The target is a glutathione peroxidase from Polynucleobacter, or possibly one domain of it, with the sequence MTFPRLQDEAPQNLCQYQSKVIMVVNTASFCGFSSQYEGLEKIYAKYQDQGFVVLGFPSNDFGHQEPGSNKAIADVCKNTYDVKFPMFAKSVVSGNNPNPLFKMLIAKTGTTPKWNFYKYSIDRNGNAIASFGSMTKPTSSSITNKIEKLLGEKVQ

The starting binder is a 120-residue nanobody with the sequence QVQLQESGGGLVQAGGSLRLSCAASGSSLRIVQMDWDRQAPGKQRELVATINDGEYAEYADSVKGRFTISRDNAKNTVYLQMNSLKPEDTAVYYCNAKALVSAELVKDYWGQGTQVTVSS

Folding the sequences together gives this model.
């Protein structure tokens, strides 16, 4: 799967994250949960050297809370939250025609994102394992315990 | 700018019900989300229920099925209906409003809290 990078729309093949534990998050700049960028950055910094990555997917699907351009979104990520994990160009994550990654996540977990800042974990073998709702903070034990368990598993 | 006033707290026996209200005033800002948090003595503050500026609501597992959050956008008021109350629900309950203050910033506003005490 290939997606445009947020900052410049350069095509990014997700195979570059092969063998990593991945957390996929649908985001929005004007959401009441936008402070979760800070917690996402904390878990990214904590676990990245062990093979963990956060992938952020901005979307205007919920409440029109991401109406701006990719540049405006990138400015919020950099200036307000100092986000260092990979972010992608705005896309659709719900409804009848979600982007291919979210189509796969929804099919495999049985969970459609119902609001901004849903989180999906993918193991080192590319299997979608779990989903977490908007209220679940990135630094919560339910998320960090899952990350640590998946990081301890072998690639097959 | 946004002022929040909670009401409806008090003492109730286990199994009883209370309804909390939180009215937002003092601004025409778009309030994109309203929350109820609670803090029991010796515990960290926790998010109990959240509602957006539409119909999406989400609840902490400890209150799901017993508490219902609702919002009257015309009055900028959020409610928390608390049924089947347990002693574990004893806490100060805080209202929070998240308002869009610029093209890049959502800001939190907090009430001063209302005490809920559930006796066994």
């Amino acid at each position: 799967m290939t997606f445009p990078r947020l900052q410049d729309e350069a095509p990014q093949n997700l195979c570059q994250y092969q063998s990593k534990v991945i957390m996929v998050v649908n985001t929005a700049s004007f959401c009441g949960f936008s402070s979760q960028y800070e917690g996402l950055e904390k878990i990214y910094a904590k676990y990245q050297d062990q093979g963990f990555v956060v992938l952020g997917f901005p979307s205007n699907d919920f409440g029109h809370q991401e109406p701006g351009s990719n540049k405006a979104i990138a400015d919020v990520c950099k200036n307000t939250y100092d986000v260092k994990f990979p972010m992608f160009a705005k896309s659709v994550v719900s409804g009848n025609n979600p982007n291919p990654l979210f189509k796969m996540l929804i099919a495999k977990t049985g969970t459609t994102p119902k609001w901004n800042f849903y989180k999906y974990s993918i193991d080192r073998n590319g299997n979608a394992i779990a989903s977490f709702g908007s209220m679940t903070k990135p630094t919560s034990s339910s998320i960090t315990n899952k990350i640590e368990k998946l990081l301890g598993e072998k690639v097959q | 700018q946004v002022q929040l006033q909670e009401s409806g707290g008090g003492l109730v026996q286990a199994g009883g019900s209370l309804r909390l209200s939180c009215a937002a005033s003092g601004s025409s800002l778009r309030i994109v989300q309203m929350d109820w948090d609670r803090q029991a003595p010796g515990k960290q503050r926790e998010l109990v229920a959240t509602i957006n500026d539409g119909e999406y609501a989400e609840y902490a597992d400890s209150v799901k099925g017993r508490f219902t959050i609702s919002r009257d956008n015309a009055k900028n008021t959020v409610y928390l209906q608390m049924n089947s109350l347990k002693p574990e629900d004893t806490a100060v309950y805080y209202c929070n409003a998240k308002a869009l203050v610029s093209a890049e910033l959502v800001k939190d506003y907090w009430g001063q809290g209302t005490q809920v005490t559930v006796s066994s």

The site consists mostly of target loops, which carry Ser29 to Phe33, Gln65, Lys114, Trp115 and Met135, with Val76 on a helix and Tyr118 on a strand. The nanobody meets it with all three complementarity-determining regions (CDRs) and framework residue Leu47. Residues are numbered sequentially along each chain, not by an antibody scheme. All structures and binding effects described here are computed estimates, which only experiment could confirm. Each design is made from and compared with the baseline, the best design up to that point.

The first design combines Y56R and A103Y. In CDR2, Tyr56 rests against the target's Lys114 and Trp115 and hydrogen-bonds to its Tyr118, while Ala103 in CDR3 only grazes target Phe30. The design ranks worse, and the baseline stands. The model cannot place it reliably. Arginine may be unwelcome beside the positive Lys114, or tyrosine too bulky at 103, but the two effects cannot be separated.

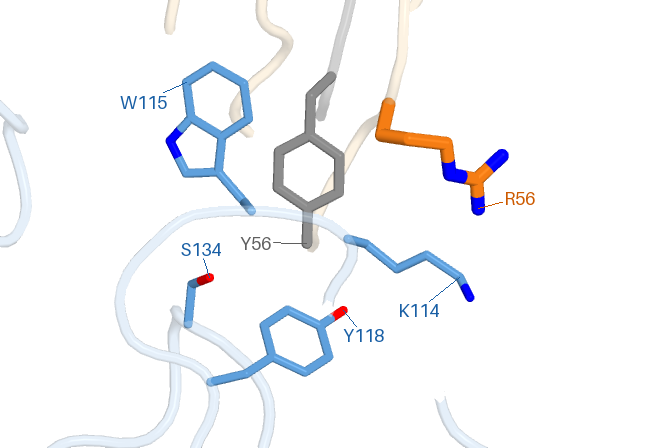
Y56R beside Lys114, Trp115 and Tyr118, with the old side chain in gray, the new one in orange and target residues in blue. Each close-up shows one of several predicted models, with close polar atoms joined by dashes; the description keeps to bonds found in a majority of the models.

Y56T alters the same tyrosine alone, again at the contact with target Lys114, Trp115 and Tyr118. This variant is less likely to bind, by the model, and is discarded. No dependable complex emerges. Threonine retains a hydroxyl but lacks the ring and the reach, which suggests that a broad aromatic surface matters here.

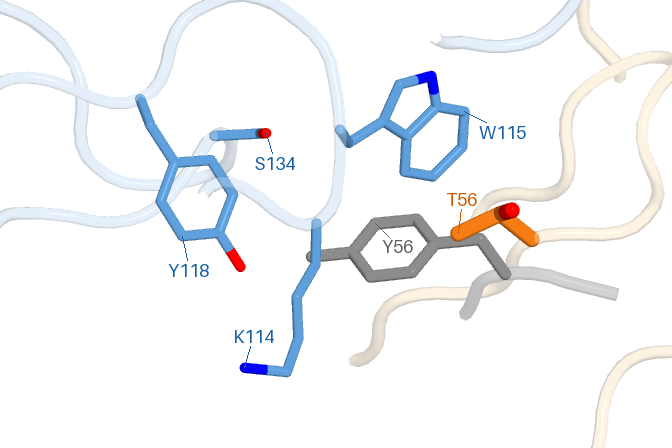
Y56T with target residues Lys114, Trp115 and Tyr118.

The next design pairs T50M with E104P. Thr50 in CDR2 contacts target Phe33 and Met135, and Glu104 in CDR3 touches target Val76 while lying near the like charge of Asp75. The pair is predicted to boost binding greatly and becomes the baseline. Met50 keeps the same partners, Pro104 meets Ser29, Phe30 and Val76, and the binder's Ala103 settles against Phe30. The gain comes despite lost hydrogen bonds from binder Arg30, Gln33 and Tyr56 to target Gly63, Gly32 and Tyr118, respectively. Methionine plausibly suits its nonpolar neighbors, while proline removes a repulsion and may stiffen the loop, although neither can be credited alone.

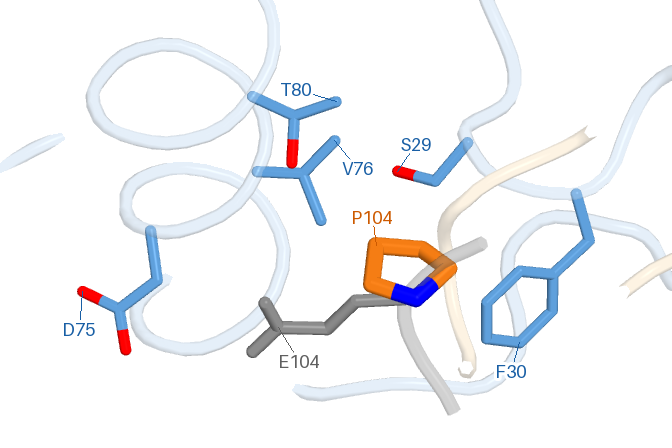
E104P among target residues Ser29, Phe30, Asp75 and Val76.

E58I and K98L replace charged residues with hydrophobic ones. Glu58 in CDR2 lies against target Met135 and hydrogen-bonds to the backbone of Ser134 and Met135, and Lys98 in CDR3 contacts target Gly32. The result ranks far worse and is set aside. Its position on the target is uncertain. Both sites face target backbone, which may favor polar partners, but either mutation could be responsible.

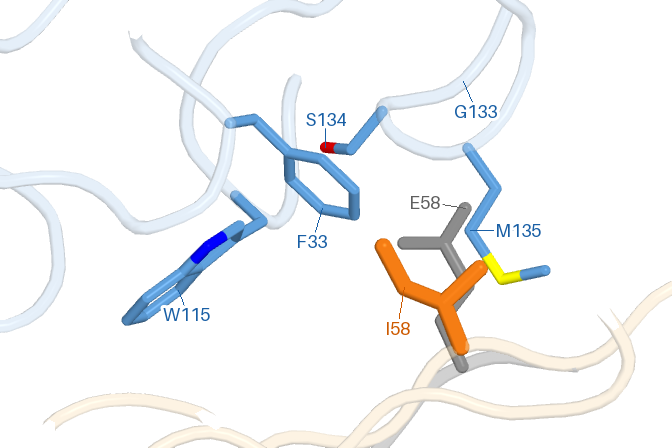
E58I near target Ser134 and Met135, with the variant laid onto the earlier design's pose.

P104D puts an acid in place of the proline that contacts target Ser29, Phe30 and Val76. The variant is expected to be a much weaker binder, so proline stays. The model finds no convincing arrangement for it. Aspartate probably revives the repulsion with target Asp75 while giving up proline's nonpolar ring and backbone constraint.

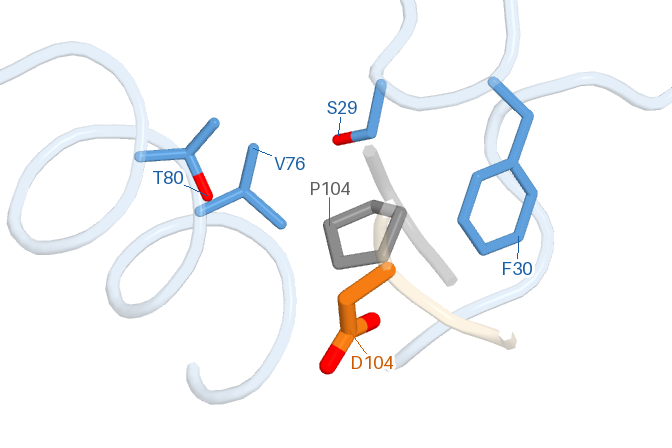
P104D near target Ser29, Phe30 and Val76, with the variant laid onto the earlier design's pose.

Y56G and P104T together change the tyrosine on target Lys114 and Trp115 and the proline on Ser29, Phe30 and Val76. This design underperforms badly in silico and is dropped. It cannot be docked with confidence. Glycine offers no side chain and threonine is more polar and flexible than proline, so both contact patches may suffer.

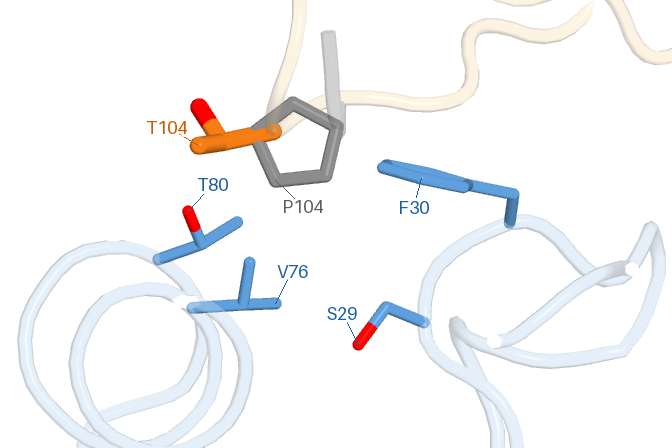
P104T with target residues Ser29, Phe30 and Val76.

E58D shortens the glutamate that touches target Met135 and hydrogen-bonds to the backbone of Ser134 and Met135. The design is more likely to bind, by the model, and becomes the baseline. Asp58 still contacts Met135 but makes neither backbone bond, so those bonds appear dispensable. The contacts do not explain the gain, though a shorter acid may have less freedom to lose on binding.

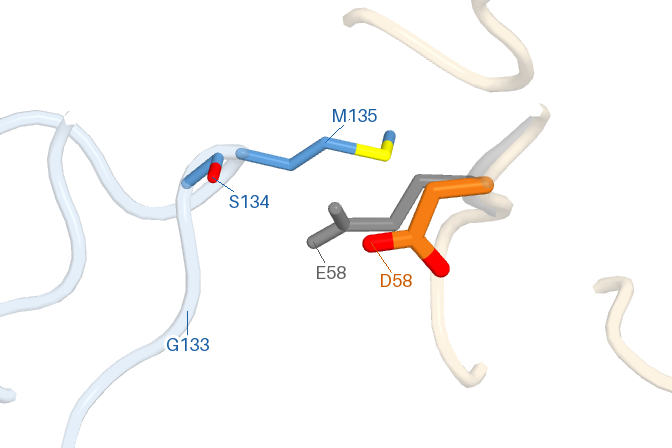
E58D beside target residues Gly133, Ser134 and Met135.

V106L enlarges a CDR3 valine that, in the current baseline, only brushes target Cys31, Gly32 and Ser34. The mutation is predicted to diminish binding and is not kept. Leu106 does make contact with target Phe30, so an added hydrophobic contact is no guarantee of improvement. The contacts leave the loss unexplained, but the compact valine may better support the loop's shape.

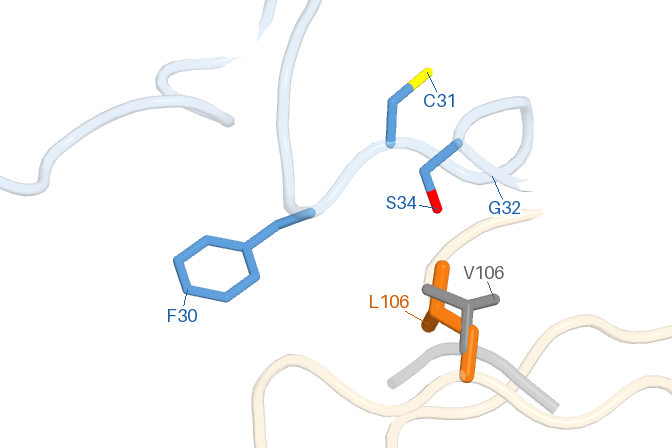
V106L with target residues Phe30, Cys31, Gly32 and Ser34.

Q33N trims the CDR1 glutamine that lies against target Gly32 and Phe33. It ranks far worse, leaving the baseline unchanged. No reliable binding geometry is found. Because the amide is preserved, the likely problem is length, with asparagine falling short of the target loop.

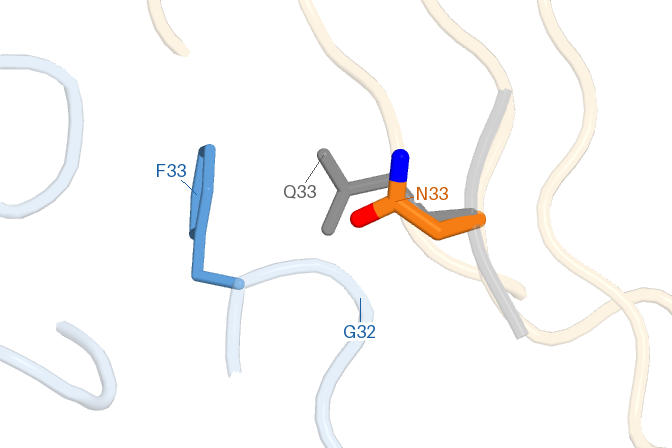
Q33N near target Gly32 and Phe33, with the variant laid onto the earlier design's pose.

N52L and Y56L both act on CDR2, where Asn52 contacts target Trp115 and Tyr56 contacts Lys114 and Trp115. The double mutant is expected to bind much more weakly and is rejected. The model cannot settle on a placement. Leucine may be a poor substitute for the flat ring at 56, the small polar group at 52, or both.

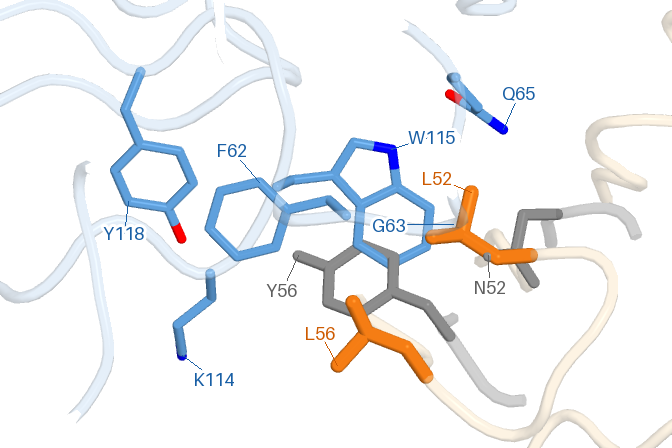
N52L and Y56L with target residues including Gln65, Lys114 and Trp115.

Another CDR2 design combines M50K and D53L. Met50 sits against target Phe33 and Met135, whereas Asp53 has only slight contact with target Gln65. The combination is far less likely to bind, by the model, and is abandoned. Its complex is poorly defined. Burying a lysine charge against nonpolar side chains is a plausible cause, though D53L may contribute.

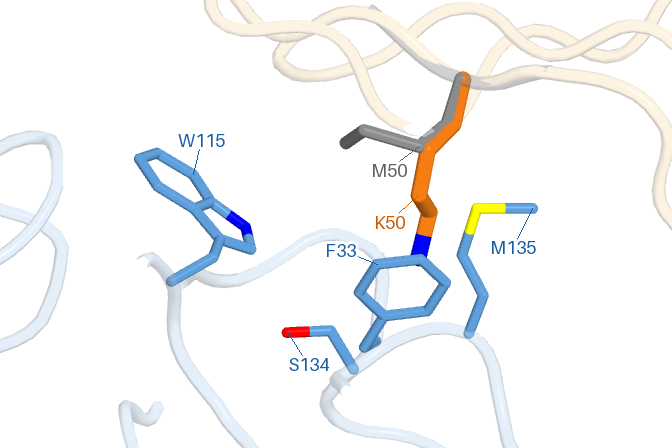
M50K near target Phe33 and Met135, with the variant laid onto the earlier design's pose.

V32F and N52F introduce aromatic rings. Val32 in CDR1 skims target Phe30, Cys31, Gly32 and Gln65, and Asn52 touches target Trp115. The design underperforms by a wide margin in silico, and neither mutation is retained. It yields no trustworthy pose. One or both rings may be too large for the available space.

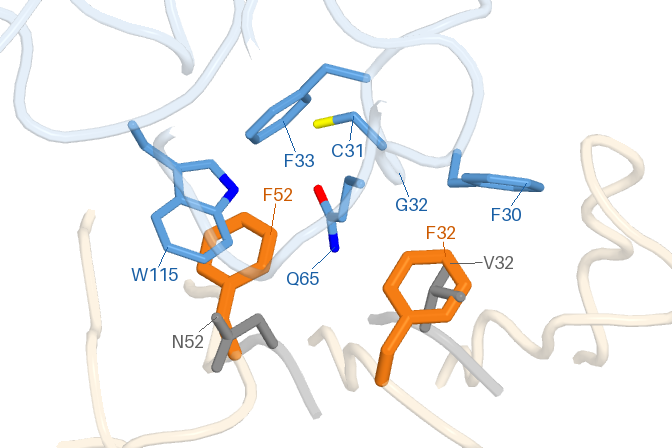
V32F and N52F with target residues including Phe30, Gly32, Gln65 and Trp115.

P104R places a positive charge where proline now contacts target Phe30 and Val76. It is predicted to diminish binding sharply, and the baseline holds. Arg104 only grazes target Phe30 and Pro67. Binder Gln33 loses its contact with target Gly32, and Ala103 its contact with Phe30, although Tyr56 regains its hydrogen bond to target Tyr118. Since arginine also fares poorly, avoiding a negative charge seems insufficient, and proline's compact, rigid shape probably matters.

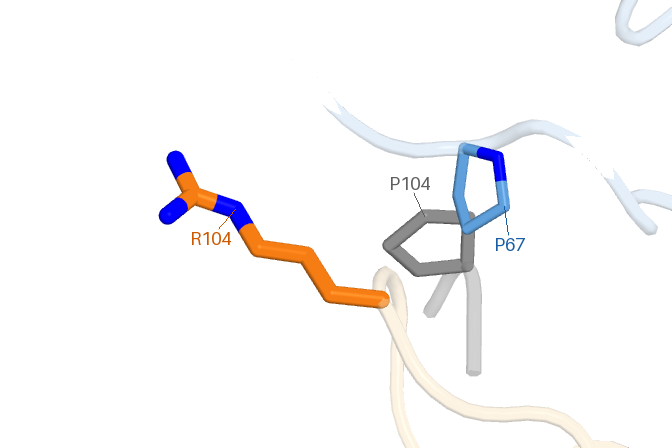
P104R with target Pro67, with the old binder laid onto the new pose.

Y56V and Y59F change two CDR2 tyrosines, the first lying against target Lys114 and Trp115 and the second at the fringe of target Met135. The design ranks far worse and is not carried forward. Val56 keeps Trp115 but loses Lys114, while Phe59 remains marginal. The shorter reach at 56 is the likelier cause, consistent with Y56T, though this design does not isolate it.

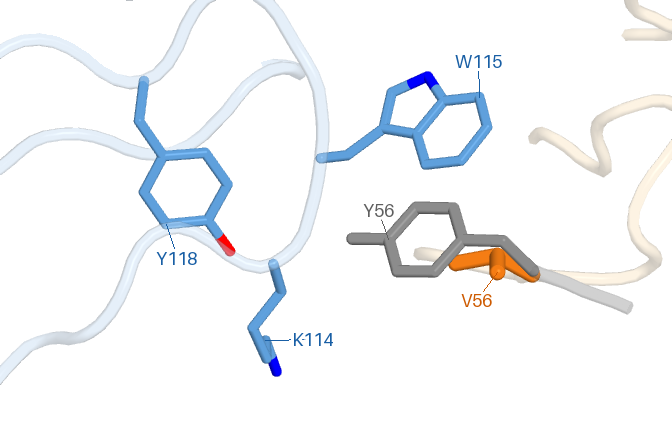
Y56V with target residues Lys114, Trp115 and Tyr118.

N52D and Y59H alter the asparagine on target Trp115 and the tyrosine that brushes target Met135. This design outperforms the baseline in silico and replaces it. Asp52 still meets Trp115 and His59 remains peripheral, so the contacts do not account for the gain. Aspartate preserves asparagine's size and might benefit from the charge of target Lys114, but the improvement belongs to the pair.

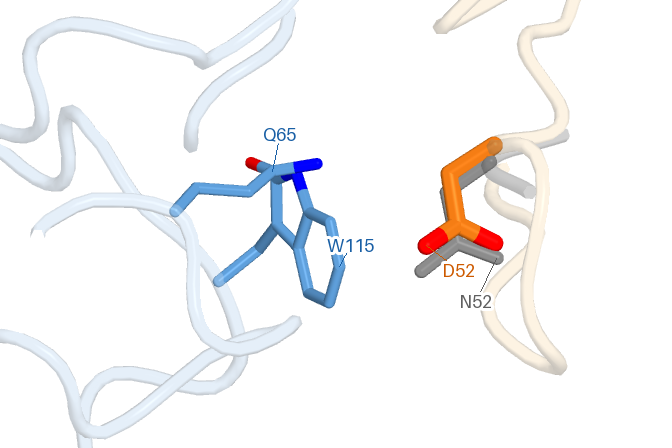
N52D beside target residues Gln65 and Trp115.

D52E and Y56R lengthen the acid on target Trp115 and replace the tyrosine on Lys114 and Trp115. The variant is expected to be a far weaker binder and is discarded. Its placement is again unreliable. Arginine removes the aromatic ring and brings a like charge toward Lys114, and glutamate may be too long at 52; either could explain the loss.

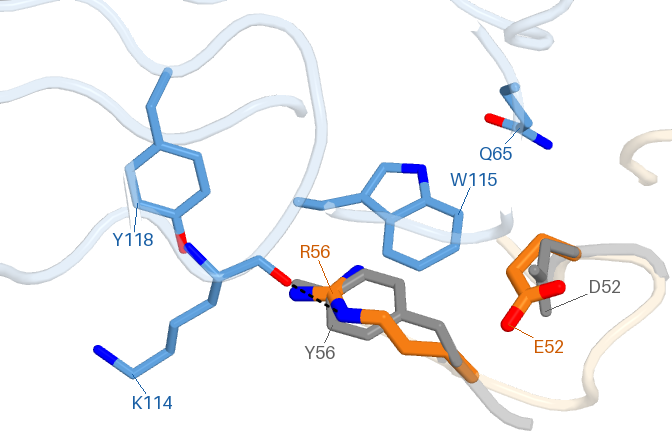
D52E and Y56R with target residues Gln65, Lys114, Trp115 and Tyr118.

The best design overall carries T50M, N52D, E58D, Y59H and E104P. It ranks far better than the starting nanobody, with a moderately confident predicted interface, and has the sequence QVQLQESGGGLVQAGGSLRLSCAASGSSLRIVQMDWDRQAPGKQRELVAMIDDGEYADHADSVKGRFTISRDNAKNTVYLQMNSLKPEDTAVYYCNAKALVSAPLVKDYWGQGTQVTVSS

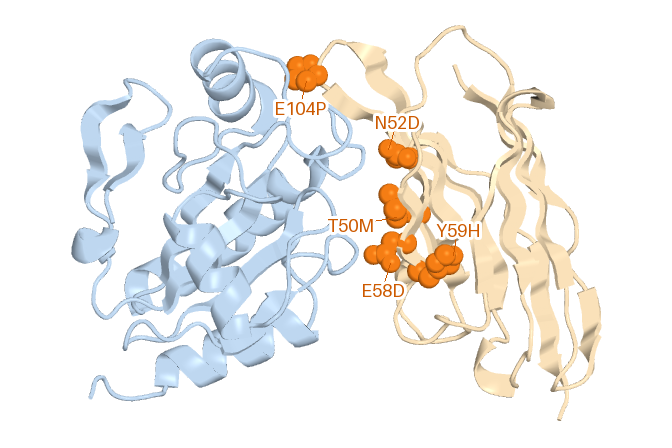
The whole final complex, with the target in pale blue, the binder in pale orange and the side chains that differ from the start as orange spheres.

The predictions favor a binder that closely covers this target's exposed nonpolar side chains. Against target Phe30 and Val76, they favor proline at 104, with Leu100 and Ala103 also covering Phe30 and valine preferred to leucine at 106. Target Phe33 and Met135 are met by the hydrophobic Leu47 and Met50, with a short acid at 58 beside Met135. Target Gly32 is reached by the long polar side chains of Gln33 and Lys98. Target Lys114 and Trp115 appear to want an aromatic ring at 56, where every design lacking tyrosine ranks lower, and a small polar residue at 52, best represented by aspartate in combination with His59.

The predictions argue against charge at 104, shortening Gln33 and replacing Tyr56. On weaker evidence from paired mutations, they also disfavor lysine at 50, larger side chains at 32 and 52, and hydrophobic replacements at 58 and 98. Individual hydrogen bonds appear less important than close fit, since several disappear as the predicted binding improves.